Nanobody substitutions at the helical face of an Hpt domain

A histidine stood out on this site, on a helical surface otherwise made largely of acidic side chains, serines and small hydrophobic patches. The target was an Hpt domain-containing protein from Alphaproteobacteria, and the binder was a nanobody.

Target sequence: MTNADEELQAKIKALQNTYKANLATRLDEIDAALENLRAAGGINGEKLNTLLALAHKLTGSAGTFGLAAISDIAGDLEALCSSHIDGGTDASEELERMTTLAADLRKAAETG

Starting nanobody: EVQLVESGGGLVQAGGSLRLSCVASGITVSKSQLAWYRQPPGNERDWVATIARRILKYADSVKGRFTVSRDNAKNTLYLQMNSLEPEDTATYYCWDRDNKIWGQGTLVTVSS

Computed backbone of the complex, before any changes:
């Protein structure tokens, strides 16, 4: 009973640590997608959808692994991408906000 | 299965008001990237408004007259349309970006 509980908690922690170890790669993908979008002037549907998909995936997975701060920031990035796809007309302001959110993800990943 | 069901369309005189509903199943509206679009007779679908987390955006043609909201308990998205004009005549659709699902649409006719 007590040993089984300790083994379960150790297994959960190991899964969280594996996920955290892979976060840097996920954030590199987001940074690359954001840079590709910026290079295209911020108004490219394919590049916006790429960034949106990465943010959506991170929102879900981080929430699943109990990384609430990362999930919240990724969710804000997801929502910003979605609104820009629908009717974005001021790409430079939205790109600045996206850049800030990506940096916030890195900061959250360092502390979590 | 994701389903979106619009309702509340009908015939209304210019200057009038109408409230559309979009009842969702298979998604949680508070966590989703949702939008209203409209298709005027003989024309392509035009974006009307987006609600994604805490981001609300409106097409210039409807700003100040239309309001998007949601009721999380009923899993429902609303579009309140005030000061309606004949140019607002269209079939109105709700849209879920993540799943790429449209509702069946609800017809709004604004008579002069």
């Amino acid at each position: 009973m007590t040993n089984a509980d300790e083994e379960l908690q150790a297994k959960i922690k190991a899964l969280q640590n594996t996920y955290k170890a892979n976060l840097a790669t996920r954030l590199d993908e987001i940074d690359a997608a954001l840079e590709n979008l910026r290079a295209a002037g911020g108004i490219n549907g394919e590049k916006l959808n790429t960034l949106l998909a990465l943010a959506h995936k991170l929102t879900g997975s981080a929430g699943t692994f109990g990384l609430a701060a990362i999930s919240d920031i990724a969710g804000d990035l997801e929502a910003l991408c979605s609104s820009h796809i629908d009717g974005g007309t001021d790409a430079s302001e939205e790109l600045e906000r996206m850049t800030t959110l990506a940096a916030d993800l890195r900061k959250a990943a360092e502390t979590g | 299965e994701v389903q979106l069901v619009e309702s509340g369309g009908g015939l209304v005189q210019a200057g009038g008001s109408l409230r559309l509903s979009c009842v969702a199943s298979g998604i949680t509206v508070s966590k989703s990237q949702l939008a209203w679009y409209r298709q005027p007779p003989g024309n392509e679908r035009d974006w009307v408004a987006t609600i994604a987390r805490r981001i609300l955006k409106y097409a210039d043609s409807v700003k100040g007259r239309f309001t998007v909201s949601r009721d999380n308990a009923k899993n429902t998205l609303y579009l309140q349309m005030n000061s309606l004009e004949p140019e607002d005549t269209a079939t109105y659709y709700c849209w879920d970006r993540d799943n790429k699902i449209w509702g069946q649409g609800t017809l709004v006719t604004v008579s002069s």

All structures and effects here came from prediction, and none was confirmed by experiment. Residues were numbered sequentially along each chain, without an antibody numbering scheme. Each candidate was built on, and compared with, the best design so far, which we call the template.

We began with Asp98Tyr in the nanobody's CDR3, and computed binding stayed about level. Aspartate had rested against target His56, close to the like charge of target Glu78. Tyrosine kept the histidine contact and removed that repulsion, yet brought no net benefit, so the template stood.

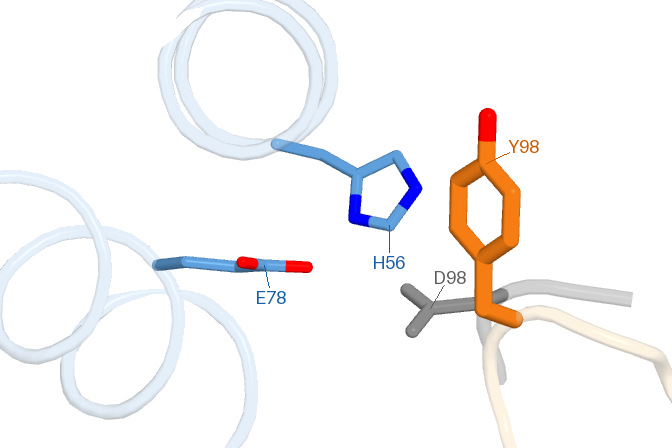
Asp98Tyr beside target His56 and Glu78, with the old side chain in gray, the new one in orange and target residues in blue. The close-ups each come from a single predicted structure, whose polar contacts are dashed; the text follows the consensus of the predictions, so the two can differ.

Ile55Leu, in CDR2, was predicted to bind worse. Isoleucine had covered target Ala79 and Leu80, a hydrophobic patch. The leucine variant could not be placed reliably, leaving no contacts to explain why so mild a change was costly in this template.

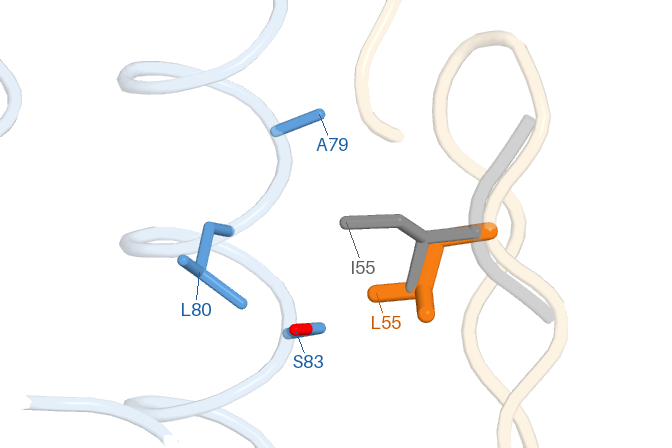
Ile55Leu laid onto the template's pose, near target Ala79, Leu80 and Ser83.

Thr50Lys with Ile55Trp, both in CDR2, scored below the template. Threonine had touched target Ser83 and hydrogen-bonded to target Asp86. Both replacements were larger and may have crowded the interface, but with no dependable pose, neither could be singled out.

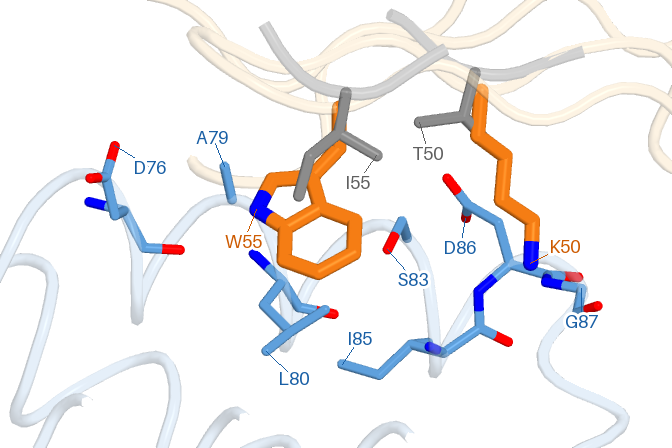
Thr50Lys and Ile55Trp laid onto the template's pose, near target Ala79, Leu80, Ser83 and Asp86.

For Ile55Met, the predicted effect was negative. Methionine offered a flexible hydrophobic chain to the target's Ala79 and Leu80, but the complex was again too uncertain to interpret. Isoleucine stayed.

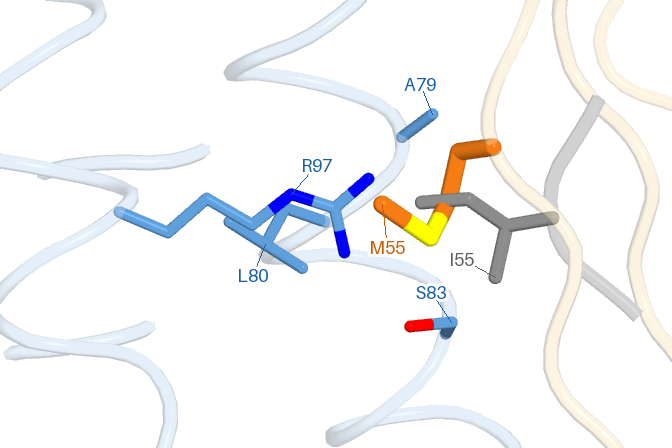
Ile55Met with target Ala79, Leu80, Ser83 and Arg97.

Lys57Asn in CDR2, together with Arg97Val in CDR3, was predicted to bind far worse. The nanobody's Lys57 had formed a salt bridge with target Glu94, and its Arg97 another with target Asp86. No reliable pose emerged. Removing two positive charges from opposite an acidic surface plausibly explained the fall, though their shares were unknown.

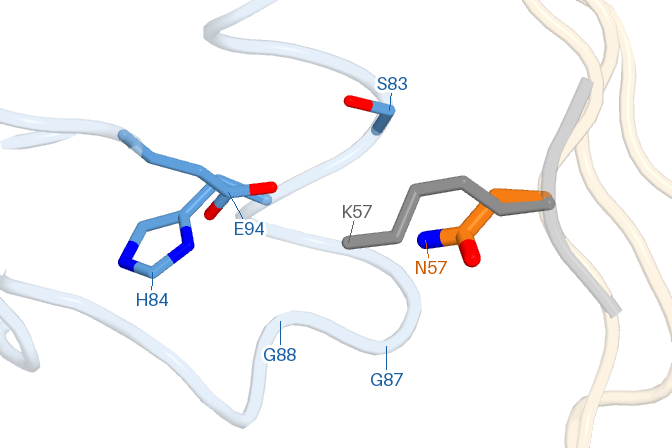
Lys57Asn laid onto the template's pose, near target Ser83, His84 and Glu94.

Next came Ala52Gly in CDR2 with Asp98Tyr, and computed binding went up sharply. Alanine had sat against target Ala79, which glycine only grazed. Tyr98 now lay against target His56 and Glu78 and hydrogen-bonded to the glutamate, while the nanobody's Gln33 gained a hydrogen bond to target Ser82. Since tyrosine alone had been neutral, the gain seemed to need glycine, by itself or in partnership. Perhaps losing a methyl group let the loops settle differently. This pair entered the template.

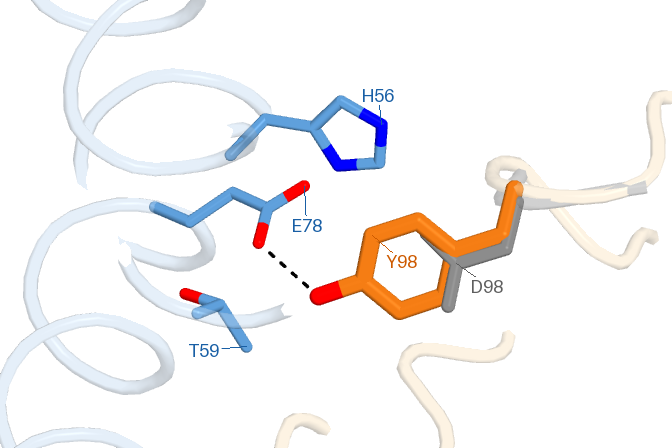
Asp98Tyr with target His56, Thr59 and Glu78, the old binder laid onto the new pose.

On that background, Ile55Leu was expected to enhance affinity. Leucine touched the same target residues as isoleucine, Asp76, Ala79 and Leu80, while the nanobody's Arg53 gained a contact with target Thr59. The same substitution had failed earlier, so its fit apparently depended on the surrounding residues, perhaps nearby Gly52. Leucine was carried forward.

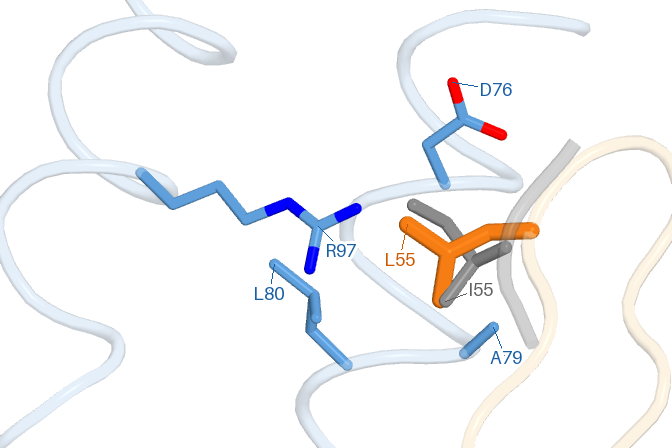
Ile55Leu with target Asp76, Ala79, Leu80 and Arg97.

Thr50Phe scored far below the template. Threonine by then lay just within reach of target Ala79, Ser82, Ser83 and Asp86. The phenylalanine variant had no trustworthy pose, and the likeliest reading was that the gap could not hold a ring.

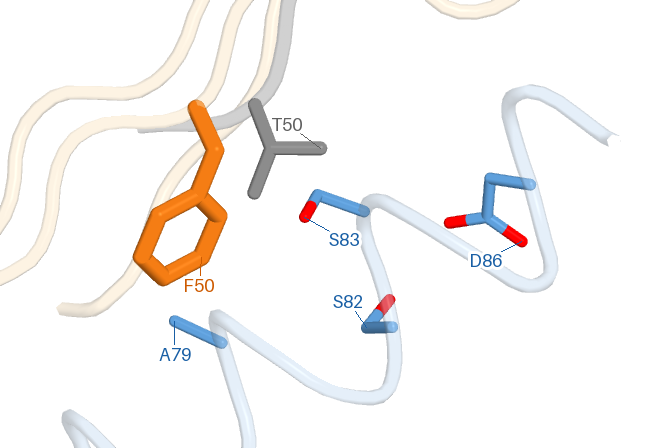
Thr50Phe with target Ala79, Ser82, Ser83 and Asp86.

With Val29Ile and Gln33Asn, both in CDR1, computed binding went down. Position 29 made no lasting target contact in either form. Glutamine had hydrogen-bonded to target Ser82, whereas the shorter asparagine bonded to the backbone of target Gly75 and touched Ala79. That exchange may have been a poor one, although it was not tested alone.

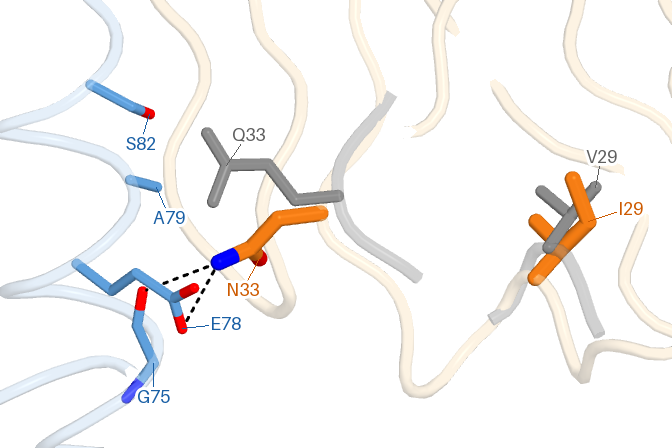
Gln33Asn and Val29Ile, with target Gly75, Glu78, Ala79 and Ser82.

The CDR3 pair Arg97Asn and Tyr98Arg was expected to reduce affinity. Asparagine gave up target Leu52 and the Asp86 salt bridge for contacts with Ala79 and Ser82. The new arginine left target His56 and Glu78 for Thr59, and the whole pose shifted. The original pair had probably helped hold the nanobody in register, and it stayed.

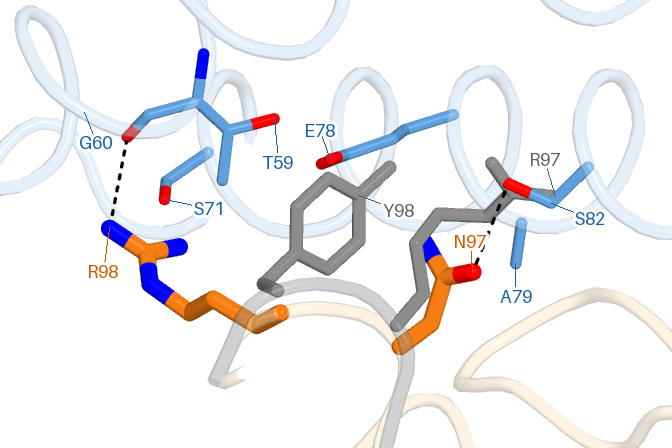
Arg97Asn and Tyr98Arg with target Thr59, Glu78, Ala79 and Ser82, the old binder laid onto the new pose.

Val29Ile with Lys57Arg was predicted to bind better. Ile29 still made no steady contact. Arginine preserved lysine's contacts with target Leu80 and Ser83 and its salt bridge to Glu94, despite the like charge of the target's own Arg97 nearby. It also added hydrogen bonds to target Ser83 and His84, as a broad guanidinium group can. That made it the likelier contributor, though it was not isolated, and both substitutions joined the template.

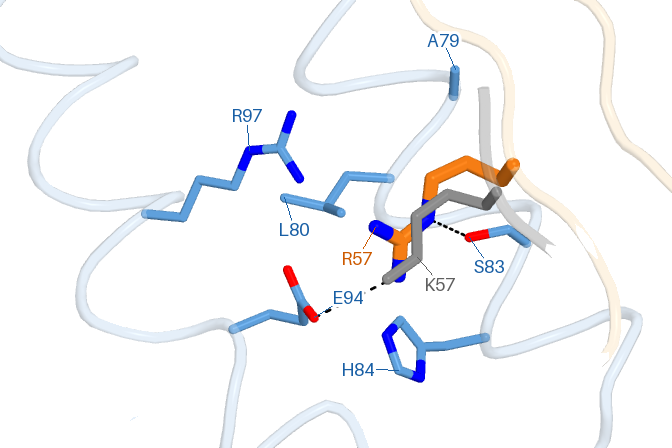
Lys57Arg with target Leu80, Ser83, His84, Glu94 and Arg97.

Arg54Glu with Leu56Lys, in CDR2, left computed binding essentially unchanged. Arginine had touched target Asp72 and formed a salt bridge with Asp76. Glutamate lost both, but the loop's backbone at positions 53 to 55 now hydrogen-bonded to Asp76, possibly compensating. The nanobody's position 56 stayed clear of the target. Neither substitution was kept.

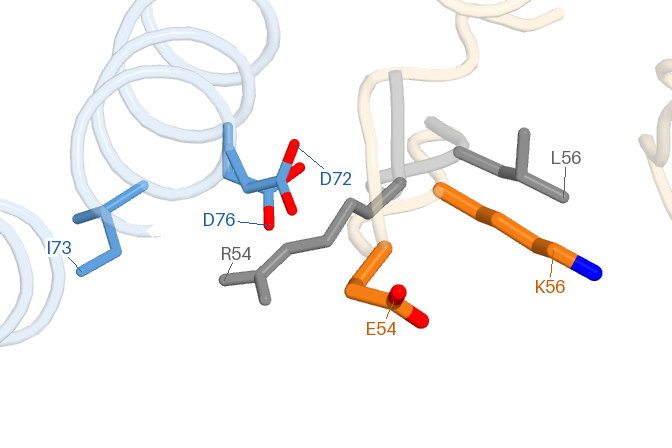
Arg54Glu and Leu56Lys, with target Asp72, Ile73 and Asp76.

The predicted effect of Gln33Asn with Lys100Glu, the latter in CDR3, was negative. Asparagine again traded the hydrogen bond to target Ser82 for one to the Gly75 backbone. The nanobody's Arg54 lost its salt bridge to target Asp76, and Arg57 its bond to His84. Position 100 made no steady contact, although added negative charge might not suit this acidic face. Two losses involving asparagine suggested that glutamine's reach mattered.

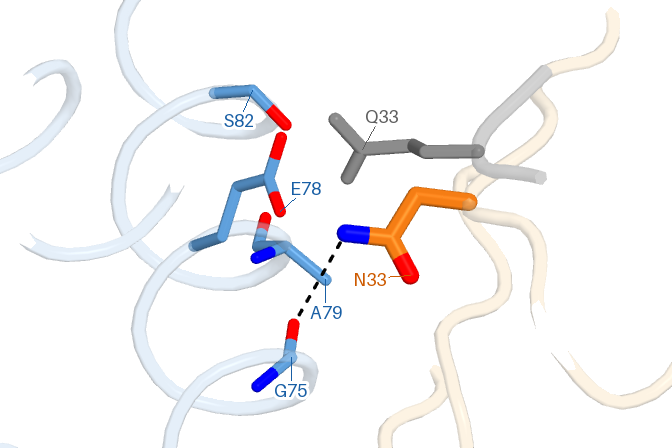
Gln33Asn with target Gly75, Glu78, Ala79 and Ser82.

Trp95Phe, at the base of CDR3, was predicted to bind far worse. Tryptophan had only brushed target Asp86, and phenylalanine made no steady contact. So small a difference did not explain the drop; the larger ring may have supported the nanobody's own loops.

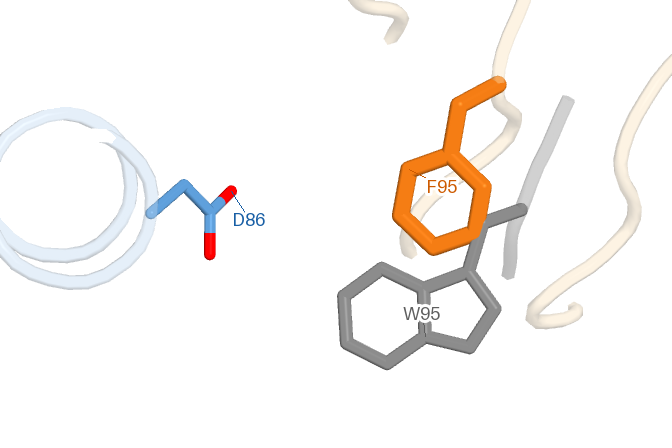
Trp95Phe with target Asp86.

For Arg57Lys with Tyr98Thr, computed binding went down steeply. Lysine kept the salt bridge to target Glu94 but lost the hydrogen bonds to Ser83 and His84. Threonine scarcely reached target His56 and lost Glu78 altogether. Lysine had served in earlier templates, which pointed toward the missing tyrosine, though both losses could have counted.

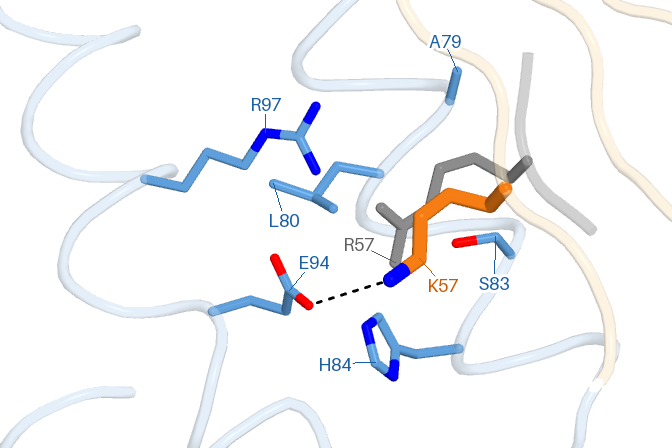
Arg57Lys with target Leu80, Ser83, His84, Glu94 and Arg97.

Thr50Trp scored far below the template as well. Threonine had fitted against target Ala79, and the tryptophan variant could not be positioned with confidence. Alongside the lysine and phenylalanine results, this suggested too little room for a large side chain.

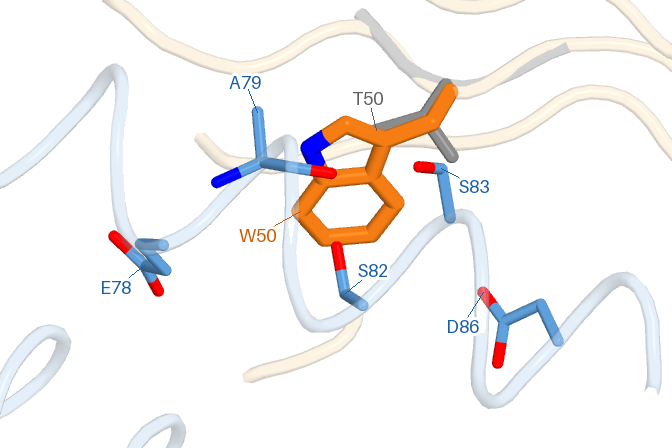
Thr50Trp laid onto the template's pose, near target Ala79, Ser82, Ser83 and Asp86.

The best design overall therefore carried Val29Ile, Ala52Gly, Ile55Leu, Lys57Arg and Asp98Tyr. It was predicted to bind far better than the starting nanobody, with a confidently modelled interface.

Final nanobody: EVQLVESGGGLVQAGGSLRLSCVASGITISKSQLAWYRQPPGNERDWVATIGRRLLRYADSVKGRFTVSRDNAKNTLYLQMNSLEPEDTATYYCWDRYNKIWGQGTLVTVSS

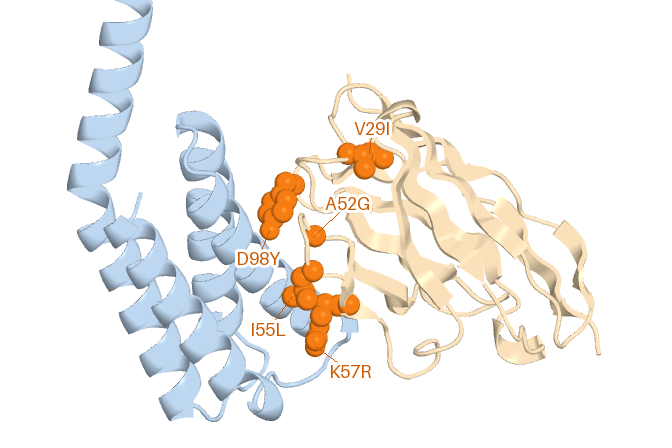
The final complex, with the target in pale blue, the nanobody in pale orange and side chains differing from the start as orange spheres.

So what did this target want? The predictions favored positive side chains facing its acids: nanobody Arg57 at target Glu94, with hydrogen bonds to Ser83 and His84, and nanobody Arg97 at target Asp86. Arg53 and Arg54 paired with target Asp72 and Asp76, although Arg54 seemed replaceable. Framework Tyr37 and Trp47 also met target Asp86.

They favored tyrosine at 98, against target His56 and Glu78, in company with glycine at 52, and on that background leucine at 55 over target Ala79 and Leu80. Glutamine at 33, long enough to reach target Ser82, and tryptophan at 95 were worth preserving. The predictions argued against bulk at position 50, against shortening 33 or 98, and against removing the positive charges at 57 and 97 together.